# Variants of a nanobody against a Fusobacterium lysozyme inhibitor domain protein

The starting design was a 119-residue nanobody (VHH) that sat with its CDR3 loop against the strands and a nearby loop of a C-type lysozyme inhibitor domain-containing protein from Fusobacterium. All structures were generated by a model, and effects on binding were predicted by scoring them, not measured. Numbering is sequential along each chain and follows no antibody scheme.

Target sequence: MKKFLLLAVLALGLVACGQKEEAKVEEATQVEQAVETPAAEEEVITFTREDGEANIVVKSSDKFETATIVIEDQEYAAKRVEAADGVKVATEDEKISVHFKNDYGVLEMDGTEVNLTVVKE

Starting nanobody: EVQLVESGGGLVQPGGSLRLSCAASGFNFESLSLSWVRQAPGKGLEWVATIRWDGGSTDYVDSVKGRFTISRDNAKKSLYLQMNSLRAEDTAVYYCAKFFRDVGILQYRGQGTLVTVSS

Structure prediction before any mutation:
């Protein structure tokens, strides 16, 4: 569902000094308007689960103020909630959350806690 | 909003006793295992004790075994720490907390209550 976000194709407008000014320039201008500012970098963290189930992923483009939790190819929209240390993101109904700090985390799902370890590289 | 409010700290002589209380709100208290953690002056956090959500299991750091007792009252949404035979090295700020000990993650904590054990 995330199609367009941020754009940054402003450098293209400098073509004006070229000797070849054809209609193609106008079409490049339209593409430039689709890019406002550079998109915030997406941070992606992959975790192994201590219970041996498939890895999970937590990703965000706004420093985990909002996030997507990916479990077995299902995506869950989540937002940052208060935590004493580290980062915790939870779904609106709070049935799924991931709390992580440094190389470790905890998945809470349906009343079950699963220890997580960050996958390096 | 999750809130944990500790009370019962104070100044006590070695060998004395204190009972700490923690009032909780803003979460389903009876579904969480909860802990006491402490921080001595100039030191990091140390896990002290954990009690399972139903009160059916407790665990303690070795240095307090036999002297401290963790308990809970789910109807009152309260956590307690009875501290007996206090020693100078028990001096710390004590926090009521949700602490994932295996991974070292502190999910919730209160503002703490100071316990000073001194002659």
């Amino acid at each position: 569902m995330k199609k367009f976000l941020l754009l940054a194709v402003l450098a293209l407008g400098l073509v004006a000094c070229g000797q070849k000014e054809e209609a193609k320039v106008e079409e490049a201008t339209q593409v430039e308007q689709a890019v406002e500012t550079p998109a915030a970098e997406e941070e992606v963290i992959t975790f192994t689960r201590e219970d041996g189930e498939a890895n999970i992923v937590v990703k965000s483009s706004d420093k985990f103020e909002t996030a997507t939790i990916v479990i077995e190819d299902q995506e869950y929209a989540a937002k940052r909630v208060e935590a004493a240390d580290g980062v915790k993101v939870a779904t609106e109904d709070e049935k799924i959350s991931v709390h992580f700090k440094n190389d470790y985390g905890v998945l809470e799902m349906d009343g079950t806690e699963v220890n997580l370890t960050v996958v390096k590289e | 909003e999750v809130q944990l409010v500790e009370s019962g700290g104070g100044l006590v002589q070695p060998g004395g006793s204190l009972r700490l209380s923690c009032a909780a709100s803003g979460f389903n208290f009876e579904s969480l295992s909860l802990s006491w953690v402490r921080q001595a002056p100039g030191k990091g956090l140390e896990w002290v004790a954990t009690i399972r959500w139903d009160g059916g299991s407790t665990d303690y750091v070795d240095s307090v075994k036999g002297r401290f007792t963790i308990s809970r009252d789910n109807a009152k949404k309260s956590l307690y720490l009875q501290m007996n035979s206090l020693r100078a090295e028990d001096t710390a700020v004590y926090y009521c907390a949700k602490f994932f000990r295996d991974v070292g993650i502190l999910q919730y904590r209160g503002q703490g209550t100071l316990v000073t054990v001194s002659s």

Binder F100, V103 and I105 laid nonpolar side chains against the target's strands, while binder L106 and Q107 formed backbone hydrogen bonds with target loop residues D85 and A84, respectively. Binder K98 made a salt bridge with target E113, and hydrogen bonds linked binder Q107 to target E108 and binder Y108 to target K88. This design was the first reference, and each variant was built on and compared with the reference current at the time.

## L106F

Phenylalanine in place of binder L106 left predicted affinity about the same, so the reference stayed. Leucine had packed against target A84; the ring leaned on target D85 instead and preserved the backbone hydrogen bonds to it. Elsewhere, binder I105 lost contact with target G105, and binder Q107 and Y108 lost their hydrogen bonds to target E108 and K88. The new packing may have offset these losses.

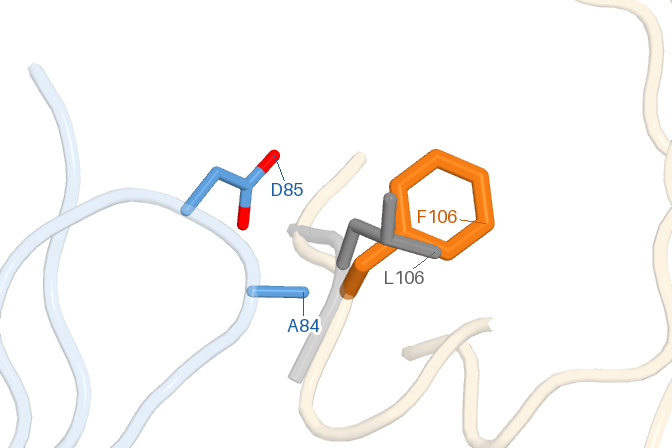
L106F beside target A84 and D85, with the old side chain gray, the new one orange and target residues blue. Dashes in these pictures mark polar contacts in a single prediction; some don't hold up in repeat predictions, and the text doesn't count them.

## I105Y

I105Y was far inferior by the score. The isoleucine had nestled among target H99, F100, K101, Y104 and G105, whereas the tyrosine variant could not be placed reliably. A long aromatic side chain with a polar tip probably did not fit this closely packed site.

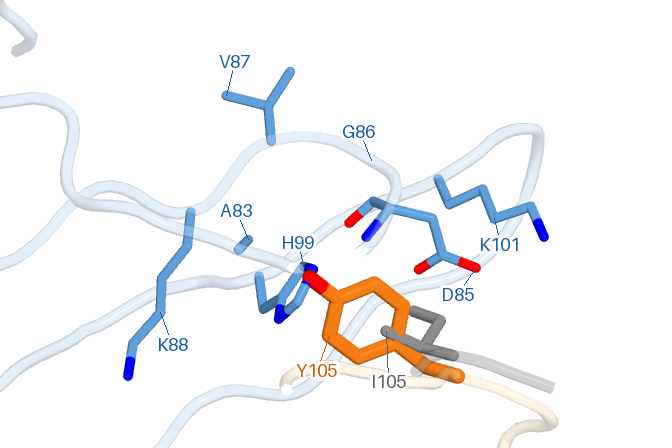
I105Y overlaid on the reference pose, near target D85, K88, H99 and K101.

## I105P

The calculation strongly disfavored proline at the same binder position and gave no dependable binding arrangement. Proline offers less surface to the target's strands than isoleucine and also restricts the backbone, so either lost packing or a distorted CDR3 could have been responsible.

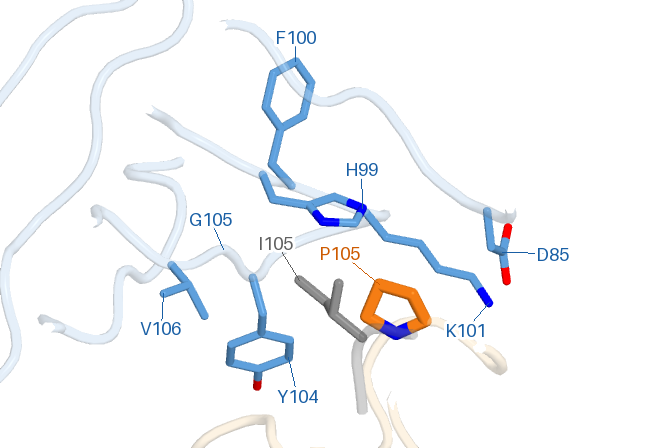
I105P with target H99, F100, K101, Y104 and G105.

## L106S

L106S came out far behind in the prediction, with its position on the target uncertain. Serine could in principle have made leucine's backbone hydrogen bonds to target D85, but hardly its nonpolar contact with target A84. This suggested that the backbone pairing needed support from a substantial side chain.

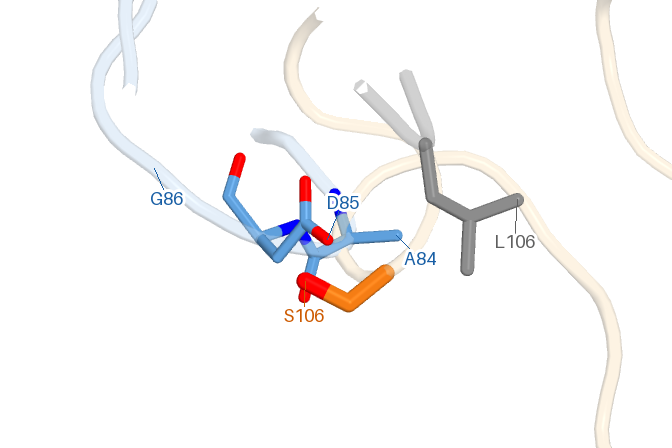
L106S superimposed on the reference pose, beside target A84, D85 and G86.

## V103M

Predicted affinity was higher with V103M, which became the reference. Binder V103 had touched target Y104 and N115, and the longer, flexible methionine kept both while reaching target V106. The extra nonpolar contact may have helped. Binder framework residue E1 also no longer lay close to the like charge of target E82.

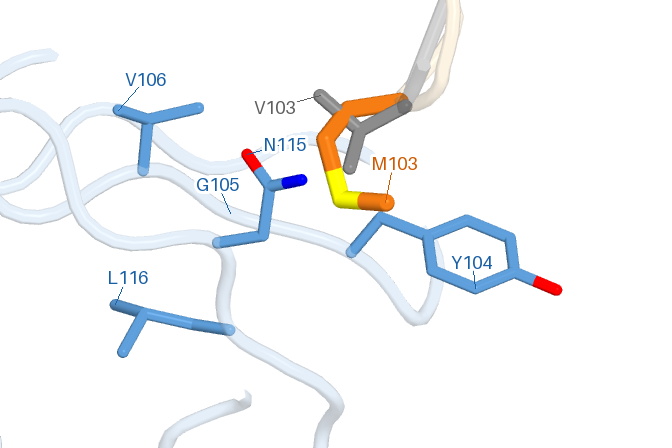
V103M among target Y104, V106 and N115.

## L106I

By the model, L106I was much less likely to bind than the new reference. Leucine had rested on target A84 and paired its backbone with target D85, but its isomer yielded no trustworthy complex. Isoleucine branches at the β-carbon, next to the backbone, where it may have interfered with that pairing.

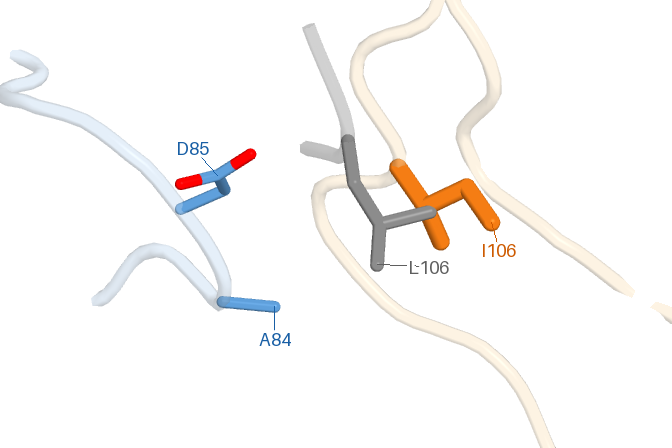
L106I next to target A84 and D85.

## M103H

Histidine at binder position 103 was heavily disfavored by the calculation. Methionine had lain across target Y104, V106 and N115, and with histidine the model found no convincing placement. A rigid, polar ring was presumably a poor match for this partly nonpolar strand surface.

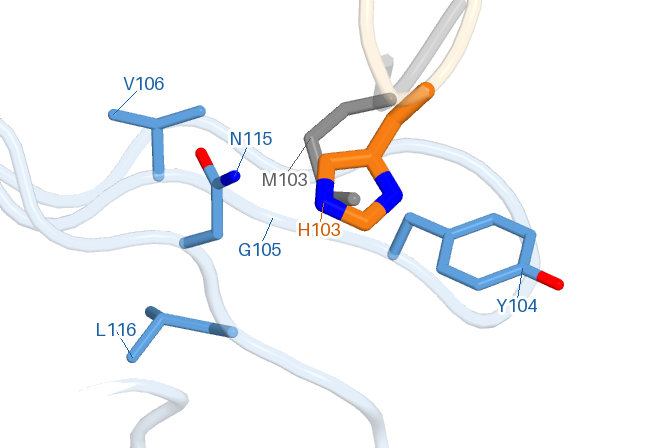
M103H laid onto the reference pose, with target Y104, V106 and N115.

## Y108L

Y108L was superior by the score and was carried forward, making V103M/Y108L the reference. Binder Y108, at the end of CDR3, had hydrogen-bonded to target K88. Leucine gave up that bond and only grazed target A84, so the contacts did not explain the gain.

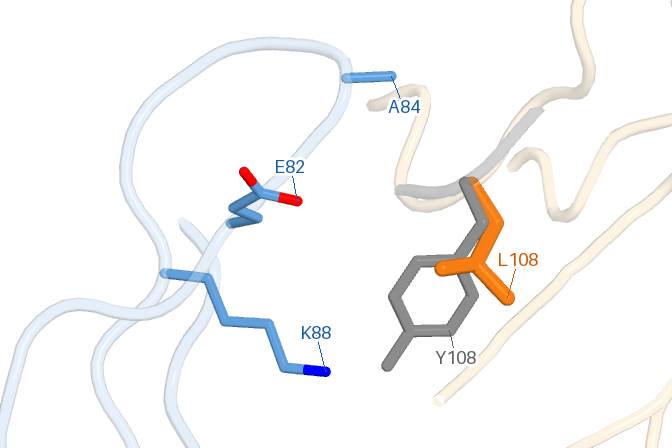
Y108L near target E82, A84 and K88.

## G104R

With G104R, predicted affinity was lower. Binder G104 had made glancing contact with target D85 and K101. Arginine merely brushed the lysine and formed no salt bridge with the aspartate. It may have cost the loop some of glycine's backbone freedom while adding a charge that had no partner.

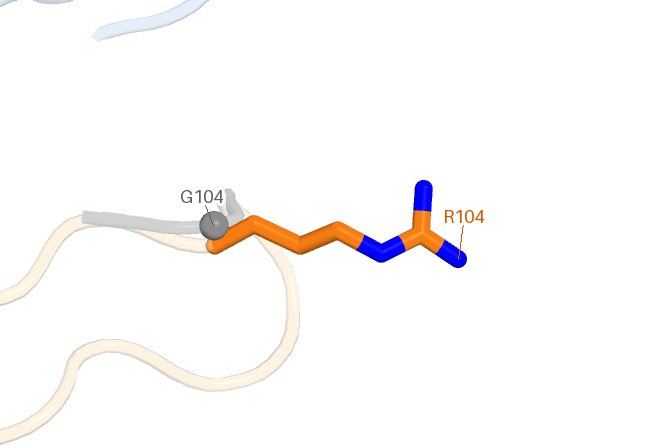
G104R, with no target residue near enough to be drawn.

## M103V

Returning binder position 103 to valine came out ahead in the prediction, leaving Y108L as the only mutation in the new reference. Methionine had by then contacted target Y104, G105, V106 and N115, of which valine retained Y104 and N115.

The smaller footprint did not account for the result, which reversed the earlier order of these residues. The intervening Y108L may have altered how the loop sat, or the comparison may have reflected variability in the prediction.

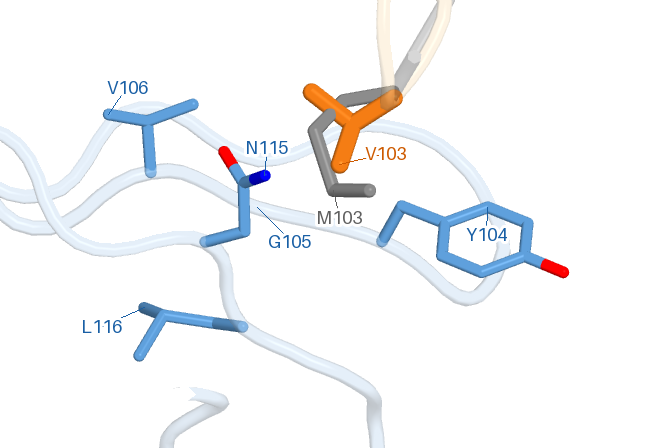
M103V against target Y104, G105, V106 and N115.

## F100S

F100S made the nanobody far less likely to bind, by the model. The ring of binder F100 had covered target V106 and E113, and the serine variant had no well-defined pose. A small polar residue probably could not replace that packing against a valine and the carbon stem of a glutamate.

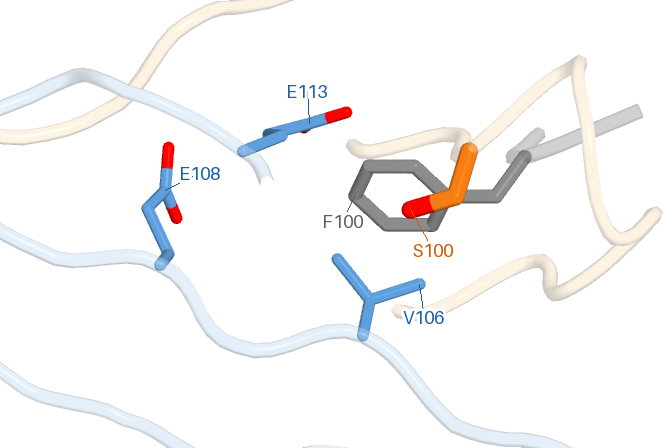
F100S with target V106, E108 and E113.

## V103F

By the score, V103F was greatly inferior. Binder V103 had fitted against target Y104 and N115, but the phenylalanine variant could not be positioned with confidence. Together with the histidine result, this pointed to ring shape or bulk as a problem here, beyond any effect of polarity.

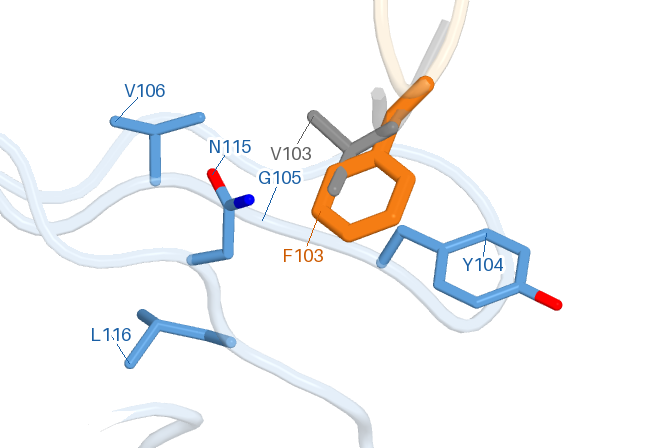
V103F beside target Y104, V106 and N115.

## D102Q

The calculation disfavored D102Q. Binder D102 had scarcely reached target N115, whereas the longer glutamine formed a hydrogen bond to it, so the contacts alone did not explain the decline. An exposed hydrogen bond often gains little over bonding to water, and the aspartate's charge may have mattered to the loop itself.

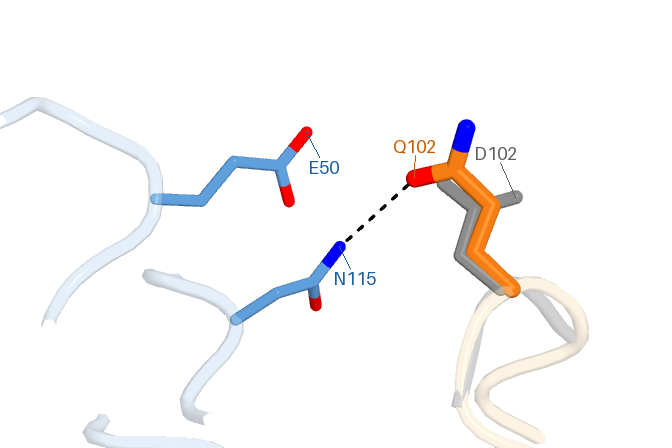
D102Q with target E50 and N115.

## Q107D

Predicted affinity was much lower for Q107D. Binder Q107 had packed against target K88 and H99 and hydrogen-bonded to target H99 and E108. Aspartate kept the H99 packing and the backbone bond to target A84, and gained a salt bridge with target K88. However, it lost the side-chain hydrogen bonds and brought a negative charge close to target E108.

Exchanging a hydrogen-bond donor for a repelling charge probably outweighed both the salt bridge and the new hydrogen bonds from binder D102 and G104 to target N115 and K101.

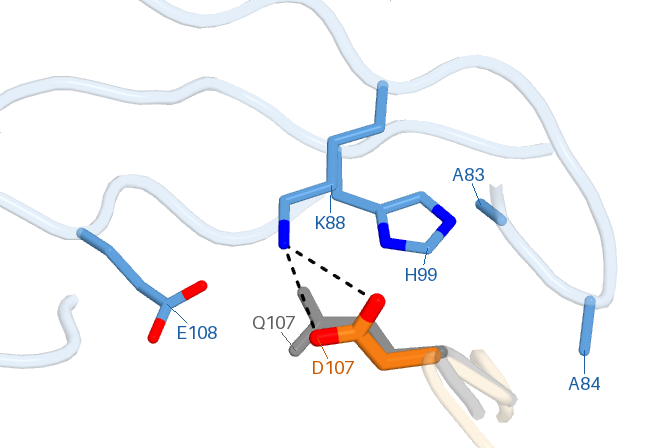
Q107D among target A84, K88, H99 and E108.

## L106R

L106R fell well behind the reference in the prediction. Leucine's packing on target A84 and backbone bond to target D85 gave way to an unresolved arrangement. Although that aspartate offered an opposite charge, the position appeared to need nonpolar bulk more than a long, charged side chain.

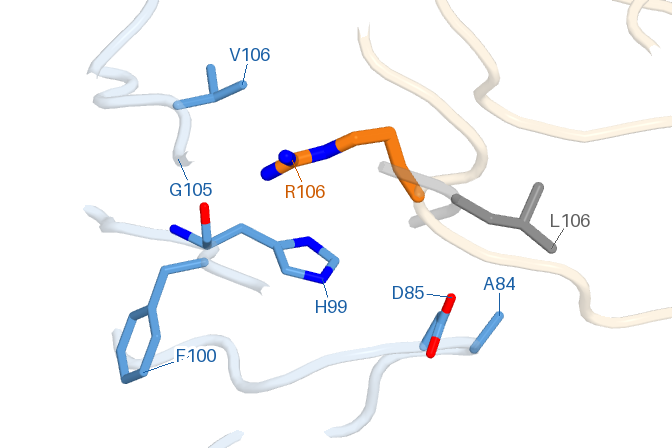
L106R placed on the reference pose, near target A84, D85 and H99.

## F100A

Alanine at binder position 100 was far inferior by the score. Where phenylalanine had packed against target V106 and E113, the methyl group only just reached V106. Binder Q107 also lost its packing on target K88 and its hydrogen bond to target E108. A new salt bridge from binder K98 to target E108 and contact between binder I105 and target Y104 apparently did not make up for the missing ring.

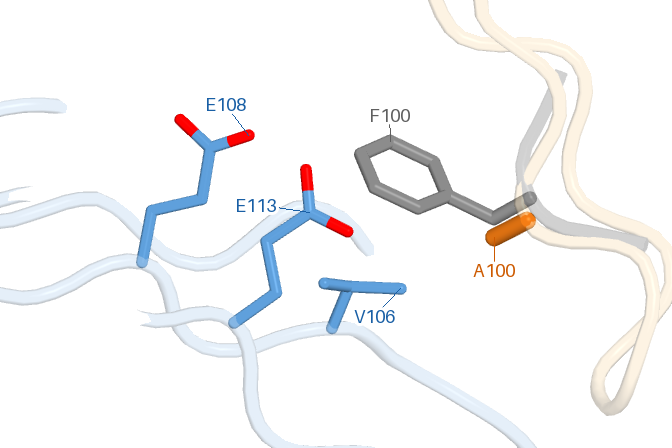
F100A facing target V106, E108 and E113.

## I105T

The model rated I105T much less likely to bind and settled on no reliable complex. In the reference, binder I105 had contacted target H99, F100, K101 and G105. Threonine shares isoleucine's β-branch but is smaller and polar, which suggested that branching alone could not satisfy this site.

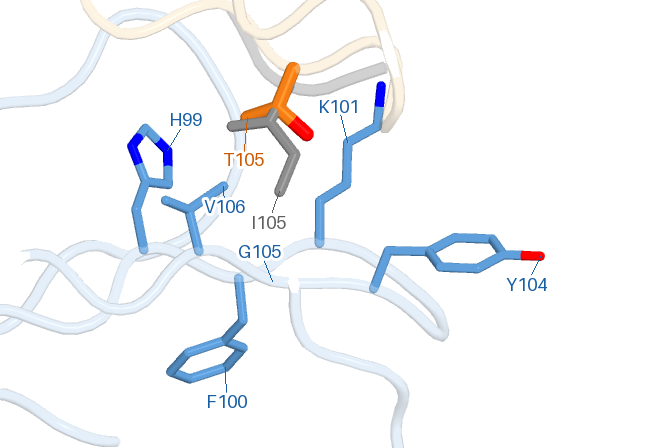
I105T overlaid on the reference pose, among target H99, F100, K101 and G105.

## F100Y

F100Y was strongly disfavored by the calculation. Tyrosine retained the ring's contacts with target V106 and E113, added packing on target H99 and E108, and hydrogen-bonded to E108. Meanwhile, binder Q107 lost its own hydrogen bonds to target H99 and E108. The added hydroxyl seemed to compete for the glutamine's partners, showing how a residue can gain contacts at a neighbor's expense.

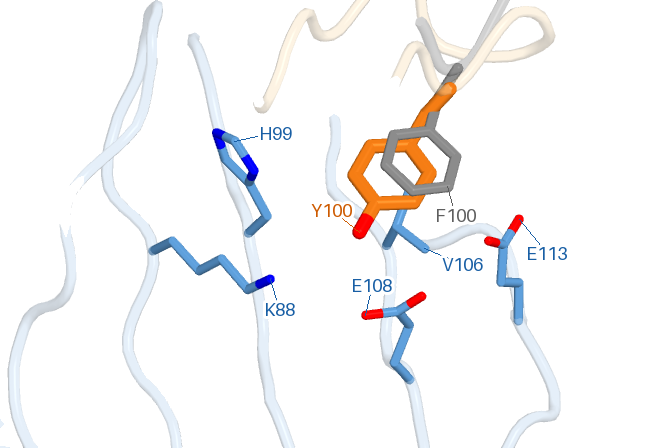
F100Y with target H99, V106, E108 and E113.

## K98R

K98R was favored by the calculation and joined Y108L in the reference. Binder K98, at the base of CDR3, had formed a salt bridge with target E113; arginine bridged target E108 as well. Its longer reach and broad guanidinium group probably suited these neighboring acids, although binder I105 lost its contact with target K101.

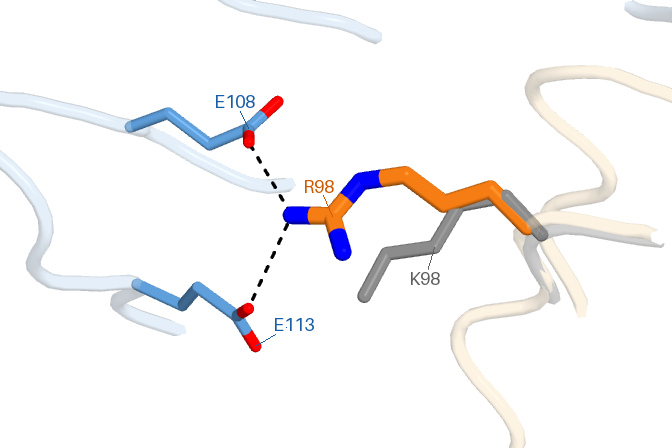
K98R beside target E108 and E113.

## The final design: K98R/Y108L

The best design of the series was K98R/Y108L. It came out far ahead of the start in the prediction, and its interface was modelled with confidence.

Final nanobody: EVQLVESGGGLVQPGGSLRLSCAASGFNFESLSLSWVRQAPGKGLEWVATIRWDGGSTDYVDSVKGRFTISRDNAKKSLYLQMNSLRAEDTAVYYCARFFRDVGILQLRGQGTLVTVSS

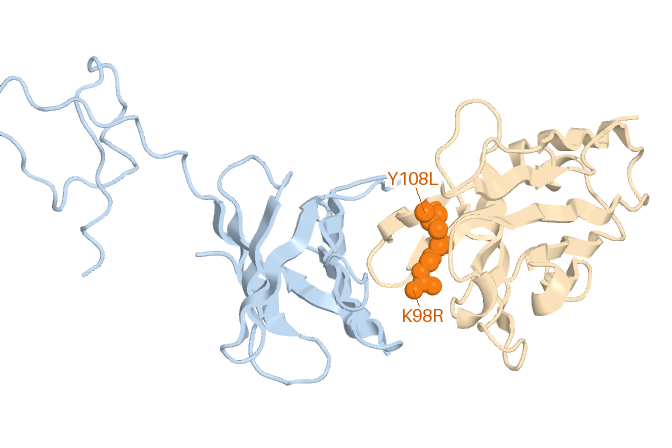
The final complex, with the target pale blue, the binder pale orange and the K98R/Y108L side chains as orange spheres.

## What the target wanted from a binder

The predictions favored a CDR3 with closely fitted nonpolar side chains on the target's strands. Binder position 100 called for phenylalanine over target V106 and E113, and position 105 for isoleucine against target H99, F100 and G105; smaller residues and tyrosine were strongly disfavored at both. Binder position 103 accepted valine or methionine, with valine preferred alongside L108, but neither ring tried. At binder position 106, leucine or phenylalanine supported backbone pairing with target D85, while small polar, charged or β-branched replacements were best avoided.

Around this core, the calculation preferred binder R98 spanning target E108 and E113, and a neutral binder Q107 hydrogen-bonded to target A84, H99 and E108. Binder D102, G104 and L108 were preferred to the alternatives tried despite making little contact. Above all, the predictions argued against gaining a new polar contact at the cost of binder Q107's hydrogen bonds, or placing an acid beside target E108.